Side-chain preferences of a nanobody modelled against polyketide cyclase

The nanobody covers a surface of polyketide cyclase made up of loops, part of a strand and a helical stretch, where nonpolar side chains lie among polar and charged ones.

Target sequence: MPTPIDVTFERTFNGTPRRIYQLLAEMGTSQDAIWPFASQPFMRTAGPLTPGVTEEWHNGIHALLESAEPERSIVWRIDTEGIDGTHAFSLAQDGRKVTLTHRLSATLSDTEGRLLWRRLEEAHERSINGLFDKLARVLKR

Starting nanobody: QLQLVESGGGLVQAGGSMRLSCAASRNVFGYIVGWHRQAPGKQRELVAKILFGSTDYADSVKGRFTISRDNTKNTVYLQMNSLKVEDTAVYYCAAELPVGTDPYWGQGTQVTVSS

Structure prediction before any mutation:
């Protein structure tokens, strides 16, 4: 039985859409300043974010870049057996601040997908909150 | 469900070389993939592991063993050189997520090093 999941985390930061987008785009590269866990790394293919080409791996999720709109969004299409959907960062100007949203929207299409999500659900929450905490620290300098 | 199948074991003379293969039923690039071994009467011990481009080895095999992968074949290898009699064991492939989940295990392949 397919099971939908739709998990959103959101936080408002001091900074600019340009700077925050840059930090997100560098995640998983040698310039990564914001991924919070060395033992649970976020890895991506090198080079500029290129839709249809750039791939990433983290927490057992494998994804292909679907779209990247500078200063606005980065959308990853999940390419993991049993999980069909996206996870995405989006930025919205909110007066003098920027609201960053991470949304995981997917369908768990079989037993393996459900088992994998059961293993990953808490790790996902820790990863996004840790990323937001580290991002806030980087932006306060 | 992820399945792992080891191959390449057998009998080899001390000082010789052997390569083990761990074939996975799907892509394991984001997994910690490791080789473990268990000699008769001993506990299973980690020999080598790989996550992305990062590798780690037990002290007893450093400089002699090399773990590597071919993602196009979903296969992880253990190249064993300068083999010693104490390397005799059943060698197991394991895969686990970095978030600390129960590993998937293969059935094992016997390596016997004769003097």
């Amino acid at each position: 039985m397919p099971t939908p999941i739709d998990v959103t985390f959101e936080r408002t930061f001091n900074g600019t859409p340009r700077r925050i987008y840059q930090l997100l785009a560098e995640m998983g590269t040698s310039q990564d300043a914001i991924w919070p866990f060395a033992s649970q790394p976020f890895m991506r293919t090198a080079g500029p974010l290129t839709p249809g080409v750039t791939e990433e791996w983290h927490n057992g999720i494998h994804a292909l870049l679907e779209s990247a709109e500078p200063e606005r969004s980065i959308v990853w299409r999940i390419d993991t057996e049993g999980i069909d959907g996206t996870h995405a960062f989006s930025l919205a100007q909110d007066g003098r601040k920027v609201t960053l949203t991470h949304r995981l929207s997917a369908t768990l299409s079989d037993t393996e997908g459900r088992l994998l999500w059961r293993r990953l659900e808490e790790a996902h929450e820790r990863s996004i909150n840790g990323l937001f905490d580290k991002l806030a620290r980087v932006l306060k300098r | 469900q992820l399945q792992l199948v080891e191959s390449g074991g057998g009998l080899v003379q001390a000082g010789g070389s052997m390569r083990l293969s761990c074939a996975a039923s799907r892509n394991v690039f984001g997994y910690i993939v490791g080789w473990h071994r268990q000699a008769p009467g001993k506990q299973r011990e980690l020999v080598a592991k790989i996550l992305f481009g990062s590798t780690d080895y037990a002290d007893s095999v450093k400089g002699r063993f090399t773990i590597s992968r071919d993602n196009t074949k979903n296969t992880v290898y253990l190249q064993m050189n300068s083999l010693k009699v104490e390397d005799t064991a059943v060698y197991y492939c394991a895969a686990e997520l970095p978030v600390g989940t129960d590993p998937y295990w293969g059935q094992g392949t016997q390596v016997t090093v004769s003097s």

Residues are numbered sequentially along each chain, without an antibody scheme. All structures and changes in binding described here come from computation, and none from measurement. Each step edits the nanobody and is compared with the baseline, the best design so far.

1. For binding to the target, Phe29Met with Pro98Leu is predicted to be harmful. In the baseline, Phe29 of CDR1 rests against target Trp57, and Pro98 of CDR3 against target Gln40. The variant cannot be placed reliably, so its contacts are unknown. Losing an aromatic pairing is a plausible cost, although the leucine may also contribute. The starting design remains the baseline.

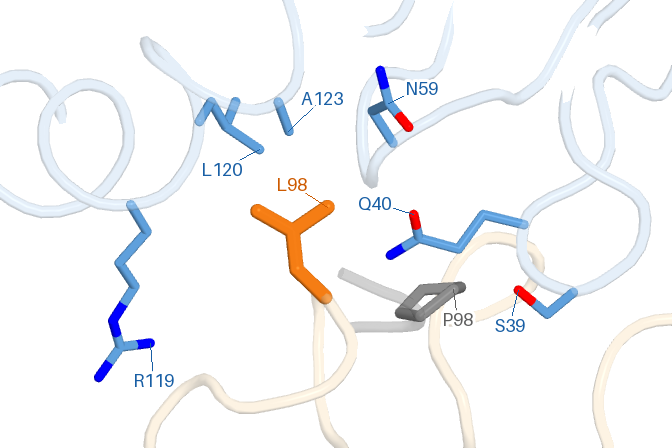
Pro98Leu near target Gln40, Asn59 and Ala123, with the old side chain gray, the new one orange and target residues blue. Only one of the repeated predictions is pictured each time, with dashes for its possible hydrogen bonds; the text goes by what most predictions agree on, which may be fewer bonds.

2. It would seem that Arg26Tyr with Pro98Met leaves predicted affinity higher. Position 26 in CDR1 exchanges a salt bridge to target Glu112 for packing against Glu81, while Met98 reaches target Phe37, Ala123 and Arg126, a patch that may suit a long, flexible, nonpolar chain. The pose also shifts: binder Gly30 gains a backbone hydrogen bond to target Gly60, and binder Tyr31 and Ile32 meet target Gly60 and Gln40, respectively. Binder Leu51 leaves target Pro41, and binder Val99 leaves target Asn59 and Ala123. Neither edit can be credited alone, and both enter the baseline.

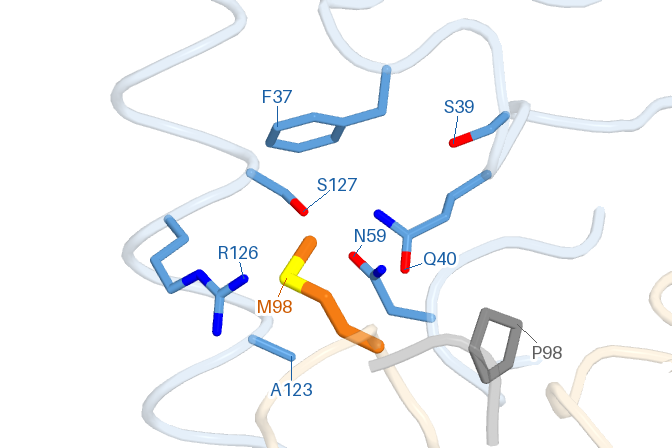
Pro98Met near target Phe37, Ala123 and Arg126.

3. The computed effect of Tyr26Trp with Ile32Asn on binding is strongly negative. These CDR1 positions, previously seated against target Glu81 and Gln40, now only graze them. Binder Val99 also loses its packing and backbone hydrogen bond with Gln40. New contacts from binder Leu2 to target Glu112 and from binder Met98 to Gln40 apparently fail to compensate. The baseline is unchanged.

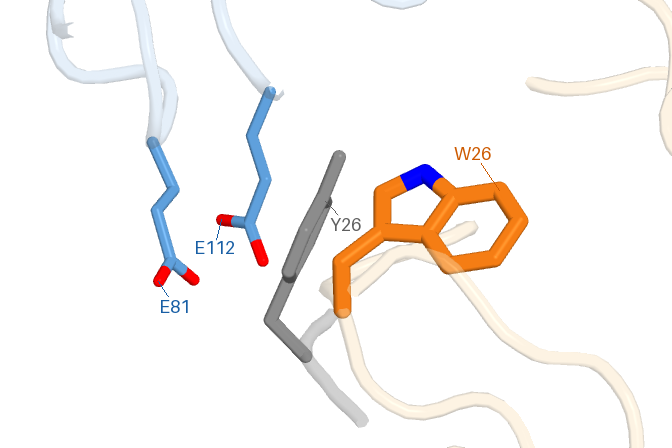
Tyr26Trp beside target Glu81 and Glu112.

4. Leu51Glu with Pro103Asp greatly weakens modelled binding. Beforehand, Leu51 of CDR2 lies against target Gln40, and Pro103 of CDR3 only brushes target Arg119; afterwards, no dependable pose emerges. Partly burying a carboxylate at position 51 could be costly, and removing proline could loosen CDR3. Both edits are discarded.

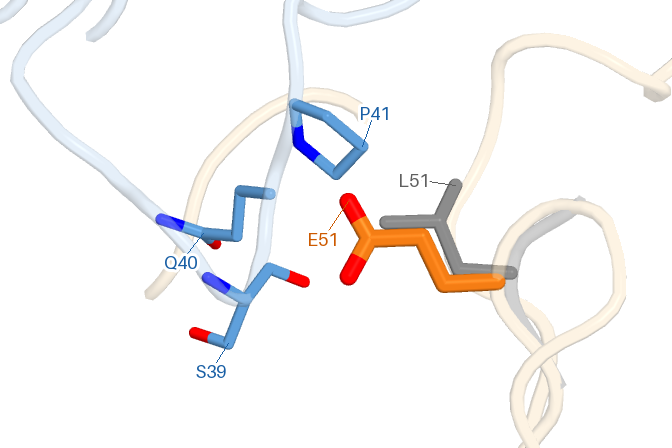
Leu51Glu, overlaid on the earlier pose, near target Ser39, Gln40 and Pro41.

5. Swapped into the baseline, Gly30Leu and Tyr104Asn are expected to impair binding severely. Gly30 of CDR1 ordinarily bonds backbone to backbone with target Gly60, and Tyr104 of CDR3 leans on target Arg119. The variant's placement is uncertain, but leucine may obstruct the close approach that glycine allows, and asparagine offers the arginine less surface than a ring does. The baseline stands.

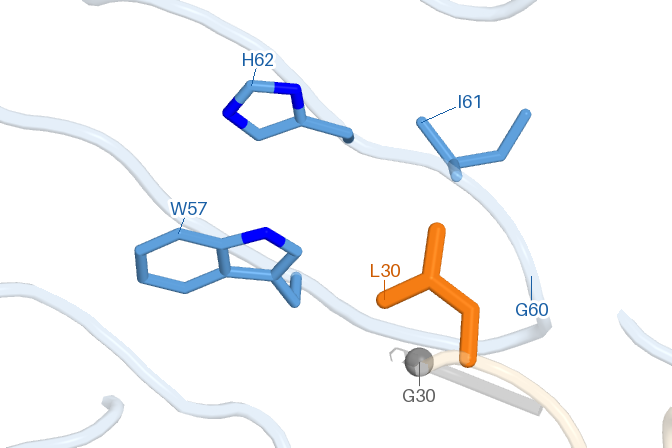
Gly30Leu near target Trp57, Gly60, Ile61 and His62.

6. If we introduce Phe52Tyr and Met98Phe, what we see is much looser predicted binding. Phe52 of CDR2 sits against target Pro41, Met43 and Trp57; tyrosine adds hydrogen bonds to the Pro41 and Trp57 backbones but gives up the Trp57 packing. Phe98 keeps the methionine's partners and adds target Gln40 and Asn59. Elsewhere, binder Leu97 and Tyr104 gain hydrogen bonds, while binder Val99 loses its backbone bond to target Arg126 and binder Asp102 its salt bridge to target Arg118. These mixed changes do not readily explain so large a decline. Neither edit is kept.

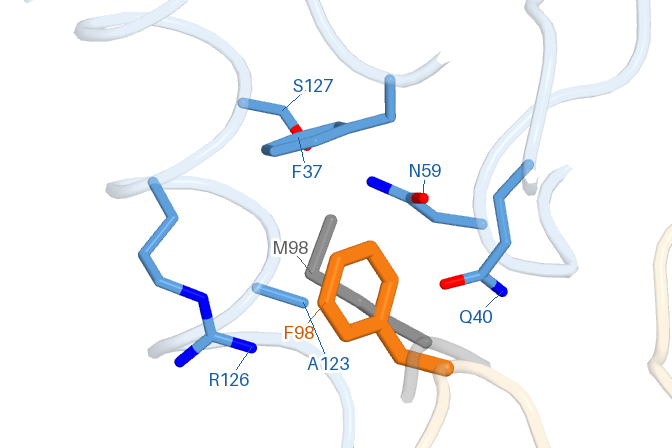
Met98Phe among target Phe37, Gln40, Asn59, Ala123 and Arg126.

7. For binding to the target, Tyr31Arg with Glu96Gln is predicted to be highly beneficial. Arg31 of CDR1 preserves the tyrosine's packing against target Gly60 and adds a hydrogen bond to its backbone, although binder Gly30 loses its own bond there and binder Leu97 parts from target Asn59. Position 96 in CDR3 has no persistent target contact before or after. Arginine's long donor side chain may suit the loop backbone, and removing a negative charge may help indirectly, but the contributions cannot be separated. Both edits join the baseline.

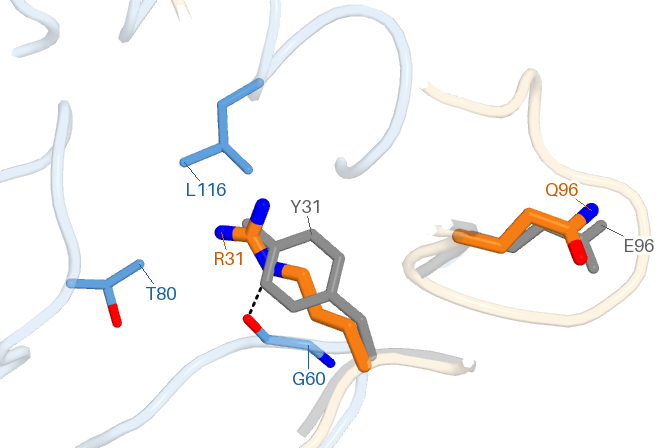
Tyr31Arg and Glu96Gln with target Gly60, Thr80 and Leu116.

8. It would seem that Arg31Lys with Leu51Ile leaves computed affinity far lower. The edits alter the side chains that meet target Gly60 and Gln40, and the resulting complex is poorly defined. Although both are conservative, lysine lacks arginine's planar array of donors and isoleucine branches nearer the backbone, so exact geometry may matter at either site. The baseline is retained.

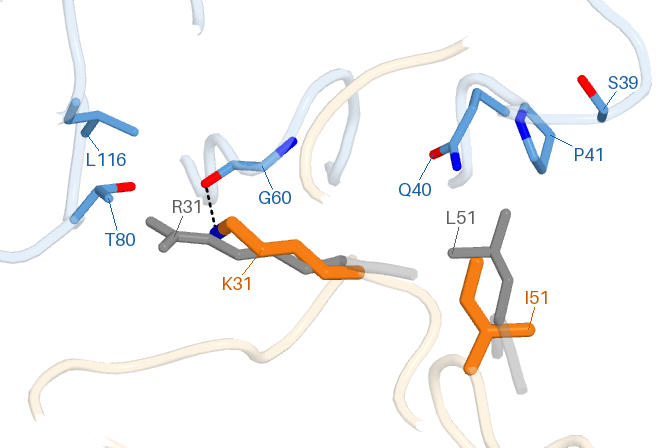
Arg31Lys and Leu51Ile with target Gln40, Pro41 and Gly60.

9. The predicted effect of Phe29Val with Leu51Arg on binding is sharply negative. Valine probably cannot cover target Trp57 as the phenyl ring does, and arginine brings length and charge where leucine meets target Gln40. Without a trustworthy pose, both explanations remain inferences. Neither edit is carried forward.

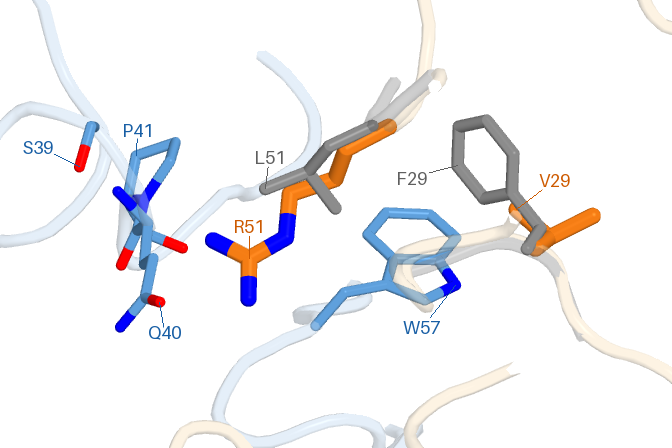
Leu51Arg and Phe29Val, superimposed on the earlier pose, with target Gln40 and Trp57.

10. Tyr26Arg with Met98Gly weakens modelled binding by a wide margin. In this baseline, Tyr26 lies against target Glu81 and Glu112 and hydrogen-bonds to the latter, while Met98 spans target Phe37, Ala123 and Arg126. The variant has no reliable placement. Glycine presumably vacates that patch and makes CDR3 more mobile, though the loss of tyrosine may matter too. The baseline stays.

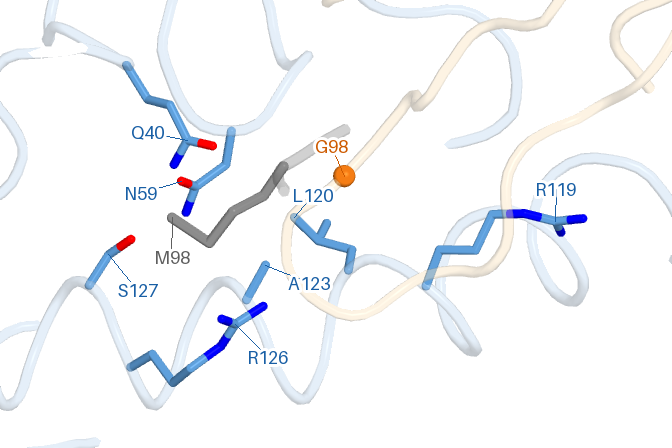
Met98Gly, set on the earlier pose, near target Gln40, Ala123 and Arg126.

11. Swapped into the baseline, Ile32Gln and Leu97Ala greatly impair predicted binding. Ile32 normally contacts target Gln40, and Leu97 of CDR3 links target Gly60 with the helical residues Leu116, Arg119 and Leu120. The new contacts are unresolved, but alanine seems too short for that span, and glutamine, like asparagine earlier, makes position 32 polar. Both edits are dropped.

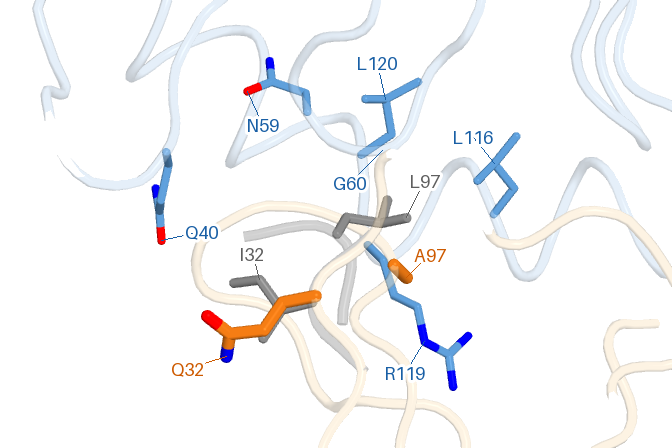
Leu97Ala and Ile32Gln, overlaid on the earlier pose, with target Gln40, Leu116 and Leu120.

12. If we introduce Asp102Gly and Tyr104Asp, we can expect far looser binding. Both original CDR3 residues hold target Arg119, Asp102 through a salt bridge and a backbone hydrogen bond, Tyr104 through packing. The variant yields no convincing pose, suggesting that a relocated carboxylate cannot replace this arrangement. The baseline is kept.

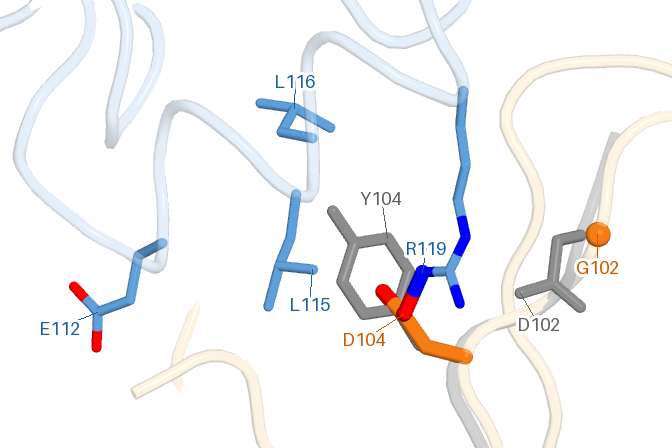
Tyr104Asp and Asp102Gly beside target Leu115, Leu116 and Arg119.

13. For binding to the target, Phe29Val with Asp102Trp is computed to be very harmful. The pair removes both the ring facing target Trp57 and the charge paired with target Arg119. Either loss could be responsible, and the pose is too uncertain to show what tryptophan does instead. The edits are set aside.

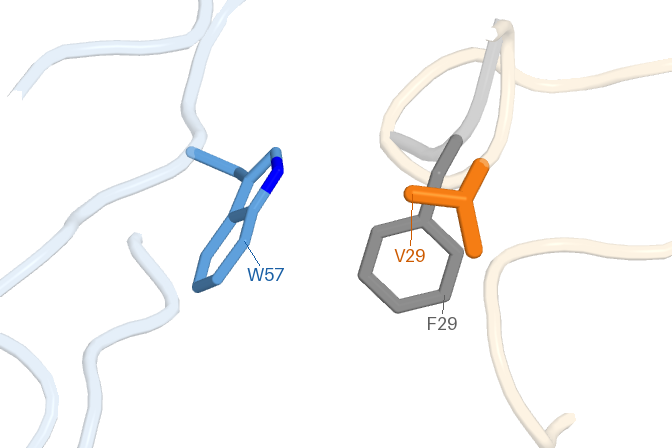
Phe29Val, placed on the earlier pose, beside target Trp57.

14. It would seem that Tyr26Asn with Phe52Val leaves predicted affinity much lower. Two rings give way to short side chains, which probably reach less well toward target Glu81 and Glu112 from CDR1, and toward target Pro41, Met43 and Trp57 from CDR2. No secure model of the complex is available to check this. The baseline holds.

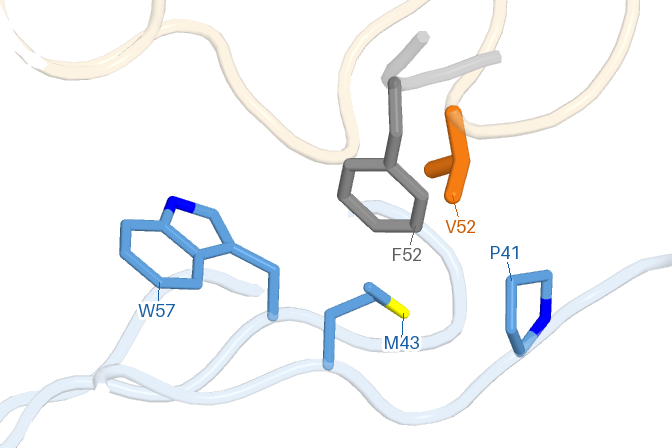
Phe52Val with target Pro41, Met43 and Trp57.

15. The modelled effect of Tyr26Arg with Leu97Val on binding is strongly negative. Arg26 forms salt bridges with target Glu81 and Glu112. Val97 gains a backbone hydrogen bond to target Gln40 and still meets Arg119 and Leu120, but no longer Gly60 or Leu116. Binder Arg31 loses its bond to target Gly60 as binder Gly30 regains one, and binder Met98 adds contact with target Gln40. The lost interactions may outweigh the salt bridges, which often contribute little when exposed to water. Neither edit is adopted.

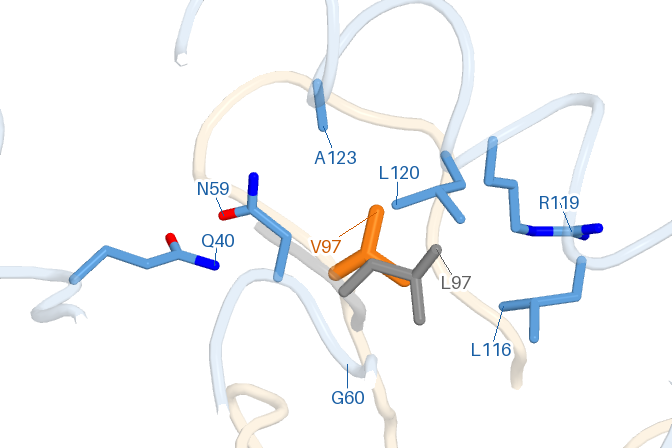
Leu97Val among target Gln40, Gly60, Leu116, Arg119 and Leu120.

The best design is that of step 7, which carries Arg26Tyr, Tyr31Arg, Glu96Gln and Pro98Met. Its interface is modelled with confidence, and it is predicted to bind far better than the starting nanobody.

Final sequence: QLQLVESGGGLVQAGGSMRLSCAASYNVFGRIVGWHRQAPGKQRELVAKILFGSTDYADSVKGRFTISRDNTKNTVYLQMNSLKVEDTAVYYCAAQLMVGTDPYWGQGTQVTVSS

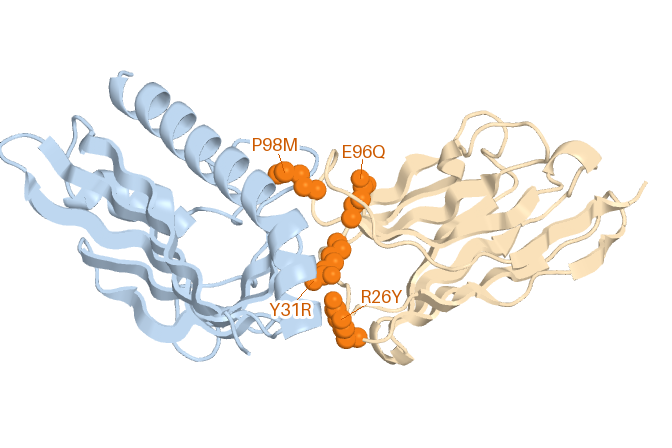
The final complex, with the target pale blue, the binder pale orange and the side chains that differ from the start as orange spheres.

Because edits always come in pairs, preferences at single positions are inferred. In CDR3, the predictions favor leucine at 97 between target Gly60 and the helix, flexible methionine at 98 against target Phe37, Ala123 and Arg126, and an acid at 102 with an aromatic at 104 around target Arg119. The backbone of binder Val99 ties this loop to target Gln40 and Arg126, and neutral glutamine at 96 may help indirectly. In CDR1 and CDR2, they favor tyrosine at 26 beside the target's glutamates, glycine at 30 and arginine at 31 by target Gly60, phenylalanines at 29 and 52 against target Trp57, and isoleucine at 32 with leucine at 51 against target Gln40. They disfavor shortening the packing side chains, placing polar groups at 32 or 51, and accepting extra hydrogen bonds or salt bridges at the expense of established packing.